# Fitting a minibinder to a bacterial ankyrin repeat protein

The target is a bacterial ankyrin repeat-containing protein, or possibly one domain of it. Its site combines a hydrophobic patch, formed by helices and an adjoining loop, with charged side chains nearby.

Target sequence: MSKLENMIEEVYKQAKNGQWDQVLSDWKDIPLIEKRCSRYQKESSGWTFFHQAAYFGHETACRELIRLGASVNRRSREGKTAIDVAEERGYIDLANLLKRAFEKEGSLWVTPADPDLRPSSNRWDEANERRATEGMLVAYGGGVVRILTGKRYFVDSFERVLIETFAKPQ

Starting minibinder, 81 residues: GRPPLDQKLADRLIEEFLEFAKAYIKRHPGVTLGEVLDLAEEFAFDNIDDPYNAQRAAFMIMDDFEKFAAKHPKEYPVRLN

A model of the two together, with the target as the first chain:
């Protein structure tokens, strides 16, 4: 097991023990660890950081995972999603938030296969303006859209990038 | 605070990773760029104890690999998706 894999396992133990202030601090300090955590799935249980955040009712952690393109529909070995876990724990408002984040509004948005690509959205009714502080590559419709440093762009309420959904503007 | 990243070590790791990645890609036809960049991250963290410096080195190795591989596509045939 690589040193990086061991570090991710230690952060997962913290999440499992409910130490989410420490988990979020670690993620802020080392973004590469955060990215790896967002894709991690515990082999024995099939649980992810999403399942753990849902188990503790931690909305901030769930929103961070959504921003990173983590899949809310990943299933544990028992077949449960993070939504199922939130419901079973009685966190109904959180479960509804996760259902909304998972809800498809067509076939154009997909979770990126490449973890270095940012997720996209077509929820223009939730648009918020941002300015790119660095170049970004965004997954859209099976391709990639580049946003250059300094350009304005929009995000939905889950911080996913809003891309035009028209067939062809010509 | 933090000790500065040893530039000679970083430069050496860049060159060593290029050699490692070339061999890896040859053994794994169809490997994606993202998969190779994941290996660069692991490579950096295995060779540098301080996690902030390991992350900084990882970014340097990944950036160098992308630029070098783009100039040498026959030696580094990686899939983009």
């Amino acid at each position: 097991m690589s040193k990086l894999e061991n570090m991710i396992e230690e952060v997962y133990k913290q999440a499992k023990n409910g130490q989410w202030d420490q988990v979020l601090s670690d993620w802020k300090d080392i973004p590469l660890i955060e990215k790896r955590c967002s894709r991690y799935q515990k082999e024995s249980s099939g649980w992810t950081f999403f399942h753990q955040a849902a188990y503790f009712g931690h909305e901030t952690a769930c929103r961070e995972l959504i921003r990173l393109g983590a899949s809310v529909n990943r299933r544990s070995r028992e077949g449960k999603t993070a939504i199922d876990v939130a419901e079973e724990r009685g966190y109904i408002d959180l479960a509804n938030l996760l259902k909304r984040a998972f809800e498809k509004e067509g076939s154009l948005w997909v979770t990126p296969a490449d973890p270095d690509l940012r997720p996209s959205s077509n929820r223009w009714d939730e648009a918020n303006e941002r300015r790119a502080t660095e170049g970004m590559l965004v997954a859209y419709g099976g391709g990639v859209v580049r946003i250059l440093t300094g350009k304005r762009y929009f995000v939905d309420s889950f911080e996913r990038v809003l891309i035009e959904t028209f067939a062809k503007p010509q | 605070g933090r000790p500065p990243l040893d530039q000679k070590l970083a430069d050496r790791l860049i060159e060593e990773f290029l050699e490692f990645a070339k061999a890896y890609i040859k053994r794994h036809p169809g490997v994606t760029l993202g998969e190779v960049l994941d290996l660069a991250e692991e490579f950096a963290f295995d060779n540098i104890d301080d996690p902030y410096n390991a992350q900084r080195a990882a970014f340097m190795i990944m950036d160098d690999f992308e630029k070098f591989a783009a100039k040498h596509p026959k030696e580094y045939p990686v899939r983009l998706n």

At the start, the binder's second helix sets Phe45 against target Leu4 and Met7, and pairs acidic side chains with target Lys35, Arg36 and Arg39. Its third helix covers target Ile30 and Leu32.

Each substitution's effect is inferred from how a model rates the interface, so structures and outcomes alike are computed, not measured. All substitutions are in the binder, and each round builds on the running best, initially the starting design.

## The hydrophobic patch and its borders

Round 1. What follows from changing isoleucine 48 to aspartate and glutamine 55 to valine?

Result: Predicted binding is greatly reduced, and the starting design stays. Ile48, in a loop, only grazes target Lys3, whereas Gln55, in the third helix, rests on target Ile30 and Leu32 and hydrogen-bonds to the Leu32 backbone. A valine side chain cannot make that bond. This is a plausible cause, but the variant cannot be placed reliably and either substitution could be responsible.

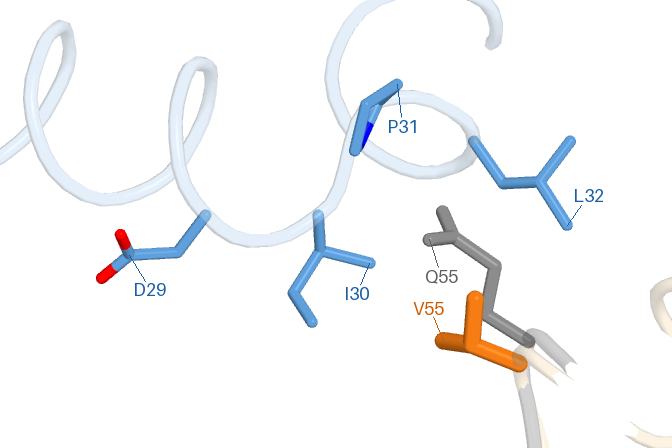
Glutamine 55 to valine, overlaid on the earlier pose, with the old side chain gray, the new one orange and target residues, including Ile30 and Leu32, blue. Each close-up shows one of several predicted models, with close polar atoms joined by dashes; the description keeps to bonds found in a majority of the models.

Round 2. How does the second helix take aspartate 38 to histidine with phenylalanine 45 to aspartate?

Result: Predicted binding falls sharply, and both are discarded. Asp38 ordinarily lies against target Arg36 and forms a salt bridge with Arg39, while Phe45 covers target Leu4 and Met7. No dependable arrangement emerges for the variant. Losing a charge pair and placing a charge on a greasy surface could both contribute.

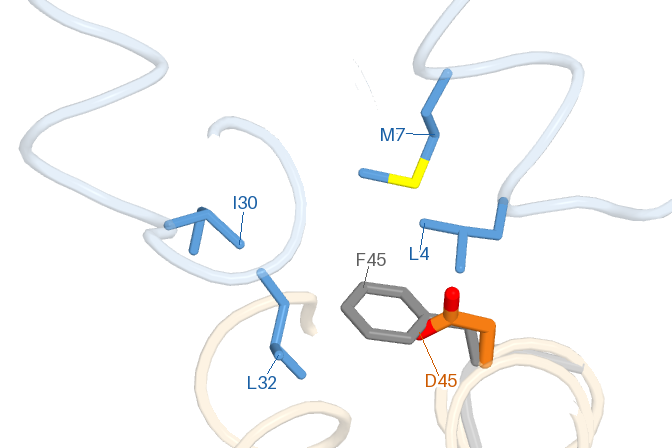
Phenylalanine 45 to aspartate, overlaid on the earlier pose beside target Leu4, Met7, Ile30 and Leu32.

Round 3. What about glutamate 15 to alanine with glutamate 66 to lysine?

Result: Predicted binding is improved, and this becomes the running best. Position 15, in the first helix, has no lasting target contact before or after. Glu66, in the third helix, also has none, but Lys66 forms a salt bridge with target Asp116. Matching that acidic loop with a positive charge is the likelier explanation, though it is not tested alone.

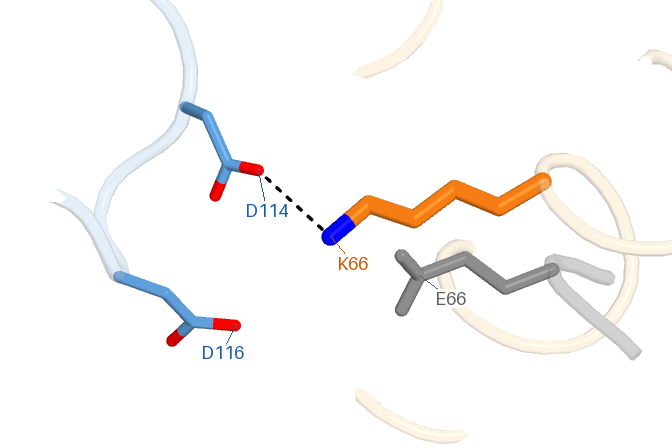
Glutamate 66 to lysine, with target Asp114 and Asp116.

Round 4. What is the effect of glutamate 42 to serine plus glutamine 55 to arginine?

Result: There is a large reduction in predicted binding, so neither is kept. Serine lacks the charge that pairs Glu42, in the second helix, with target Arg36. Arginine brings bulk and charge to where Gln55 fits against target Ile30 and Leu32. The variant's placement is uncertain, and the two effects cannot be separated.

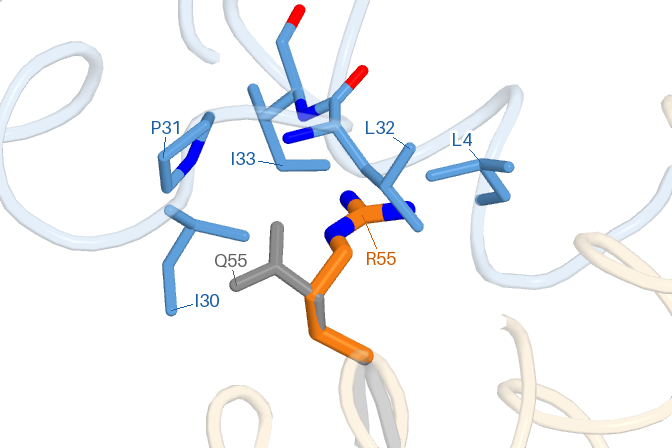
Glutamine 55 to arginine, overlaid on the earlier pose near target Ile30, Pro31 and Leu32.

Round 5. What does phenylalanine 45 to isoleucine do by itself?

Result: It greatly reduces predicted binding, and Phe45 stays. The ring's fit against target Leu4 and Met7 gives way to an unreliable complex. Since isoleucine is also hydrophobic, the patch seems to need more than greasiness, perhaps the reach and flat face of the ring.

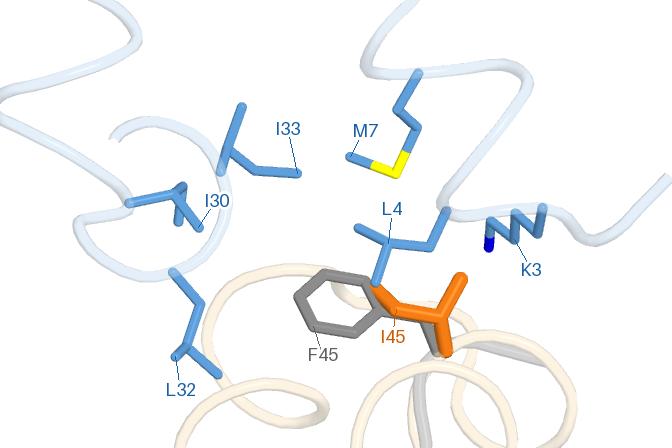
Phenylalanine 45 to isoleucine, overlaid on the earlier pose among target Leu4, Met7 and Leu32.

Round 6. How does phenylalanine 59 to tyrosine fare?

Result: Predicted binding is essentially unchanged, and the running best keeps Phe59. Either ring reaches from the third helix to target Leu32, and the added hydroxyl finds no evident partner. Elsewhere, a backbone hydrogen bond between binder Asp49 and target Lys3 disappears.

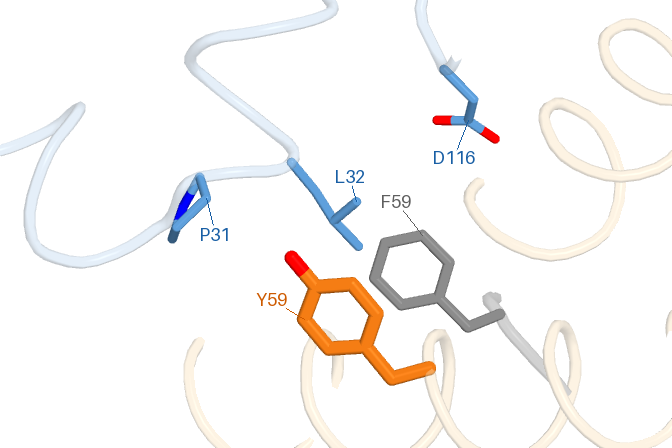
Phenylalanine 59 to tyrosine, with target Pro31, Leu32 and Asp116.

## Along the binder's second helix

Round 7. What happens on changing glutamate 42 to aspartate?

Result: Predicted binding is greatly improved, and Asp42 joins the running best. Shorter by one methylene group, it keeps the salt bridge to target Arg36 and now nestles against target Ser2. Glu42 sits close to the like charge of target Glu5, so eased repulsion may help, although Asp42 also lies near Glu5 in a later model. The shorter acid probably just fits this space better.

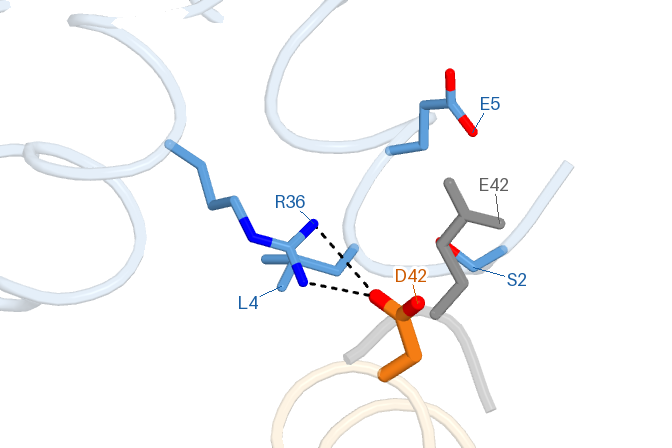
Glutamate 42 to aspartate, with target Ser2, Leu4, Glu5 and Arg36.

Round 8. What comes of leucine 33 to methionine with glutamate 41 to arginine?

Result: The pair reduces predicted binding severely and is dropped. Leu33 only brushes target Asp114 and Asp116, while Glu41 leans on target Leu32 and pairs with Arg36. The variant has no trustworthy placement. Arginine facing arginine would turn attraction into repulsion, though methionine may share the blame.

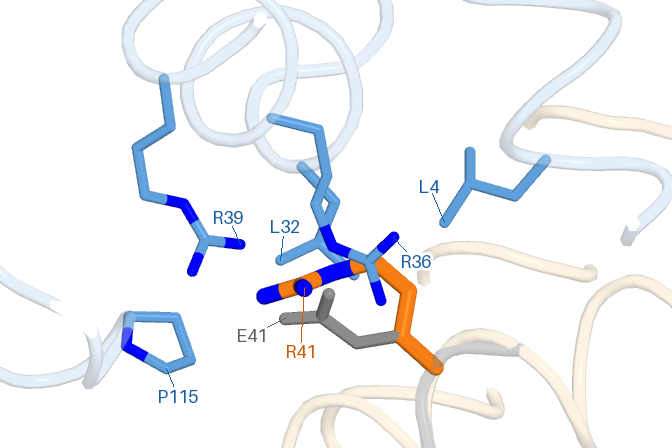
Glutamate 41 to arginine, overlaid on the earlier pose near target Leu32, Arg36 and Arg39.

Round 9. How does the design respond to phenylalanine 45 to proline?

Result: Predicted binding drops steeply, so Phe45 remains. The model cannot settle the binder on the target. Proline removes the ring that covers target Leu4 and Met7 and, lacking a backbone amide hydrogen, may also distort the helix.

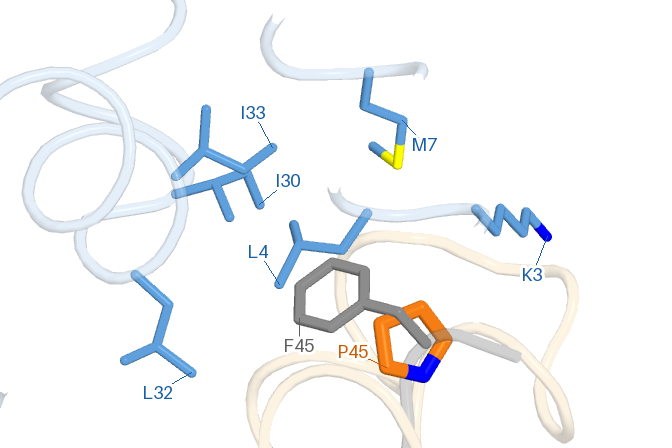
Phenylalanine 45 to proline, overlaid on the earlier pose beside target Leu4, Met7 and Leu32.

Round 10. And aspartate 46 to proline?

Result: Predicted binding is much reduced, and Asp46 is retained. Aspartate hydrogen-bonds to the backbone of target Lys3, which a proline side chain cannot do. With the variant's position unresolved, the lost bond and a disturbed helix are both possible causes.

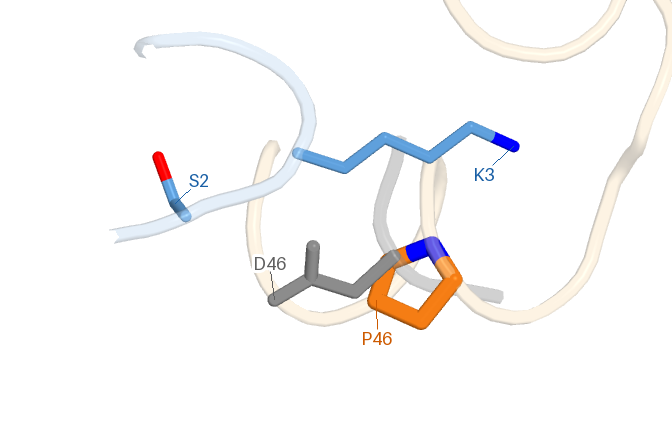
Aspartate 46 to proline, overlaid on the earlier pose by target Ser2 and Lys3.

Round 11. What do aspartate 42 to serine and leucine 80 to aspartate do together?

Result: They greatly reduce predicted binding and are set aside. Ser42 merely skims target Ser2, Leu4 and Arg36, without the salt bridge. In a binder loop, Asp80 loses leucine's faint contact with target Asp114, Leu117 and Val144. Binder Met62 also leaves target Leu32. Both Ser42 variants fare badly, suggesting that the acid matters, but each carries a second substitution.

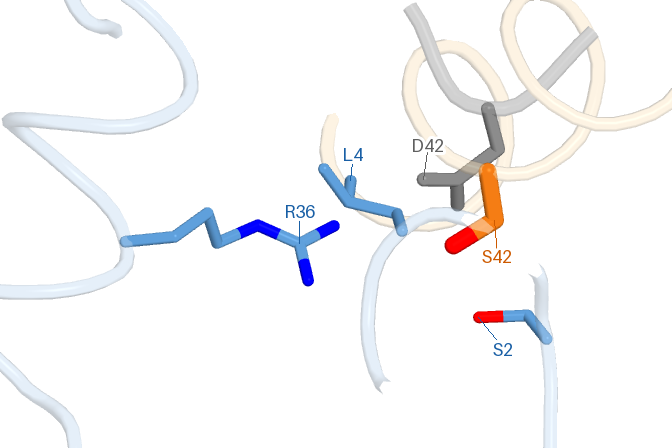
Aspartate 42 to serine, with target Ser2, Leu4 and Arg36.

## Where the second and third helices meet the target

Round 12. What results from phenylalanine 45 to leucine with glutamine 55 to arginine?

Result: Predicted binding is far below that of the running best, which stands. Leucine offers target Leu4 and Met7 less surface than the ring, and arginine may not reproduce glutamine's hydrogen bond to the target Leu32 backbone. No reliable complex is available to check either idea, and leucine cannot be judged alone.

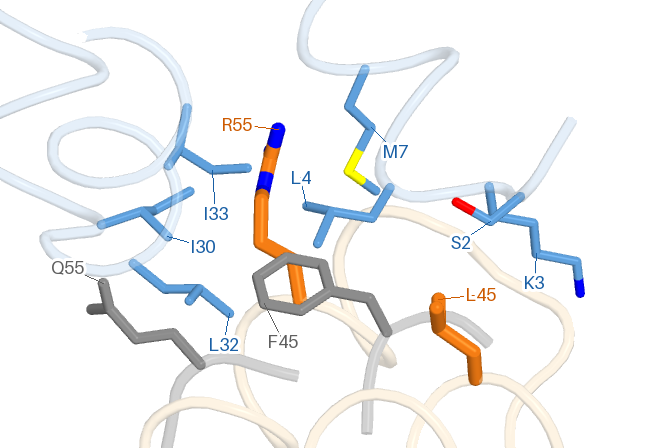
Phenylalanine 45 to leucine and glutamine 55 to arginine, with target Leu4, Met7, Ile30 and Leu32.

Round 13. What if phenylalanine 45 to isoleucine accompanies methionine 62 to serine?

Result: Predicted binding is heavily reduced, and neither carries forward. The ring on target Leu4 and Met7 goes, as does the third-helix methionine resting on target Leu32, leaving no convincing placement. Ile45 alone causes a similar loss in round 5, so this says little about Ser62.

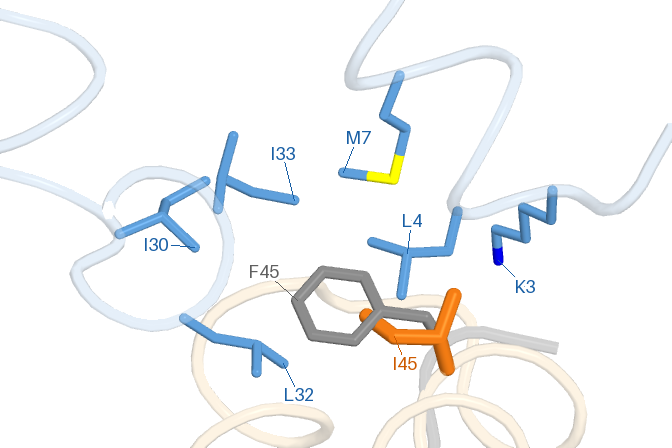
Phenylalanine 45 to isoleucine, with target Leu4, Met7, Ile30 and Leu32.

Round 14. How do arginine 27 to lysine and methionine 62 to lysine fare?

Result: Predicted binding improves, and both enter the running best. Neither residue at position 27, in the first helix, holds a target contact. Lys62 trades methionine's contact with target Leu32 for a salt bridge to Asp116. Binder Lys66 now pairs with target Asp114, binder Asp46 settles against target Ser2, and binder Phe59 leaves target Leu32. Charge pairing along the acidic loop plausibly outweighs the lost packing, although Lys62 is not tested alone.

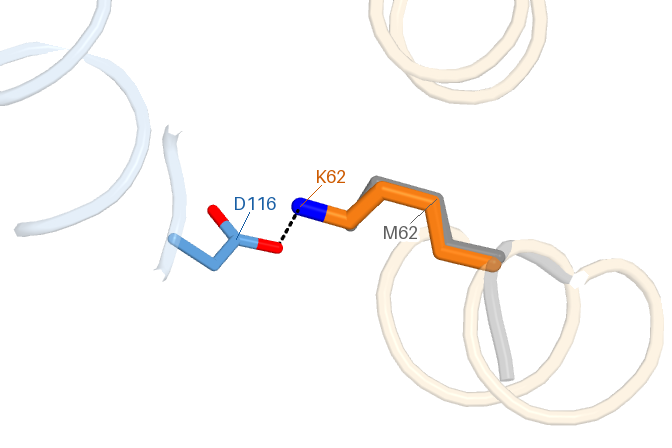
Methionine 62 to lysine beside target Asp116, with the old binder overlaid on the new pose.

## Around the target's amino terminus

Round 15. What is the outcome of aspartate 42 to phenylalanine with lysine 66 to leucine?

Result: Predicted binding is strongly reduced, and the pair is rejected. Phe42 touches target Ser2, Leu4, Glu5 and Arg36, but gives up aspartate's hydrogen bond to Ser2 and salt bridge to Arg36. Leu66 loses the pairing with target Asp114, and binder Asp38 releases target Arg36 and Arg39. Gains elsewhere, including a salt bridge from binder Glu41 to target Lys35, apparently cannot replace this polar network.

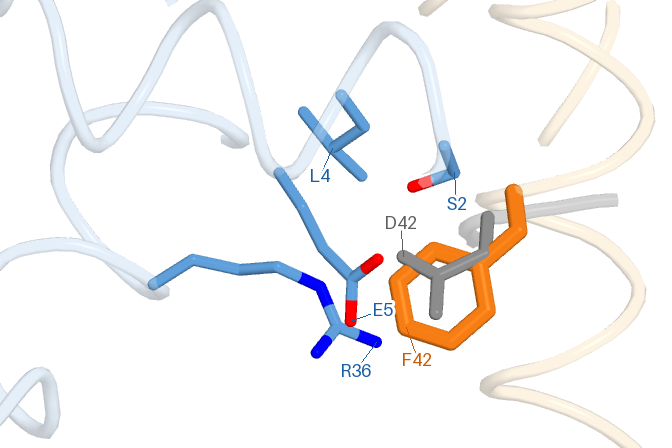
Aspartate 42 to phenylalanine, with target Ser2, Leu4, Glu5 and Arg36.

Round 16. What does aspartate 46 to leucine do?

Result: Predicted binding is reduced, and Asp46 stays. Leucine keeps neither the contact with target Ser2 nor the hydrogen bond to the Lys3 backbone. Binder Asp38 and Asp49 also lose backbone hydrogen bonds to the target, though Phe45 gains one. The loss is milder than with proline on an earlier running best, consistent with both removing a polar contact while proline also strains the helix.

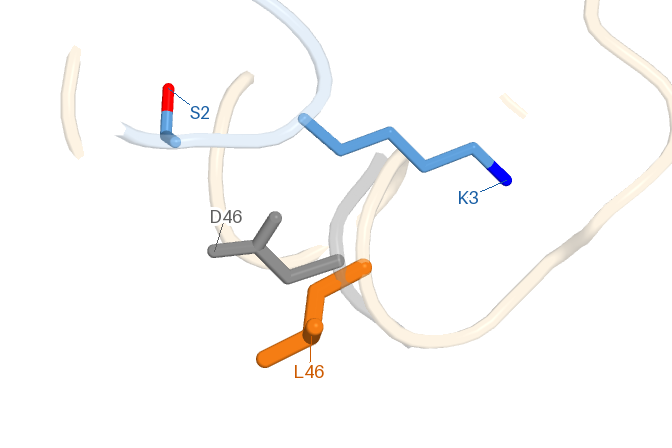
Aspartate 46 to leucine, with target Ser2 and Lys3.

## The whole interface

The overall best is the design from round 14. It carries glutamate 15 to alanine, arginine 27 to lysine, glutamate 42 to aspartate, methionine 62 to lysine and glutamate 66 to lysine. Its predicted binding is greatly improved over the start, and its interface is modelled with confidence.

Final sequence: GRPPLDQKLADRLIAEFLEFAKAYIKKHPGVTLGEVLDLAEDFAFDNIDDPYNAQRAAFMIKDDFKKFAAKHPKEYPVRLN

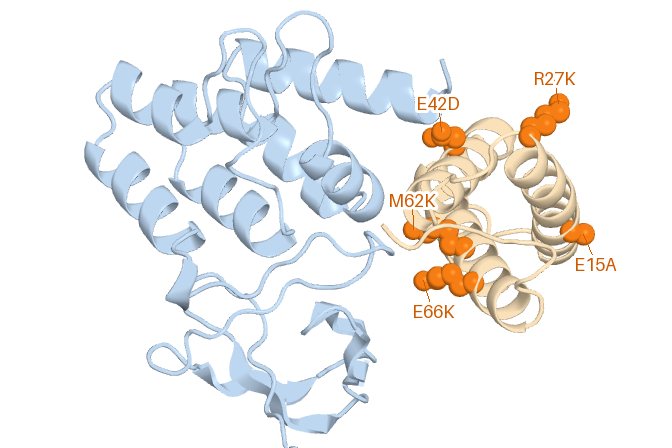
The final complex, with the target pale blue, the binder pale orange and side chains that differ from the start as orange spheres.

At the target's hydrophobic patch, the predictions favor phenylalanine at binder position 45, against target Leu4, Met7 and Leu32. Binder Pro51, Tyr52 and Gln55 cover target Ile30, and Gln55 also bonds to the Leu32 backbone, though its importance is inferred only from paired substitutions. Position 59 accepts phenylalanine or tyrosine.

Around the patch, they favor acids at binder positions 38, 41 and 42, facing target Arg36 and Arg39, with aspartate clearly preferred to glutamate at 42. Binder Asp46 and Asp49 hold target Lys3, while lysines at 62 and 66 meet target Asp116 and Asp114.

The predictions argue against smaller side chains at 45, proline at 45 or 46, and leucine at 46. Less directly, they also discourage replacing Gln55 and removing or reversing the negative charges that face the target's arginines.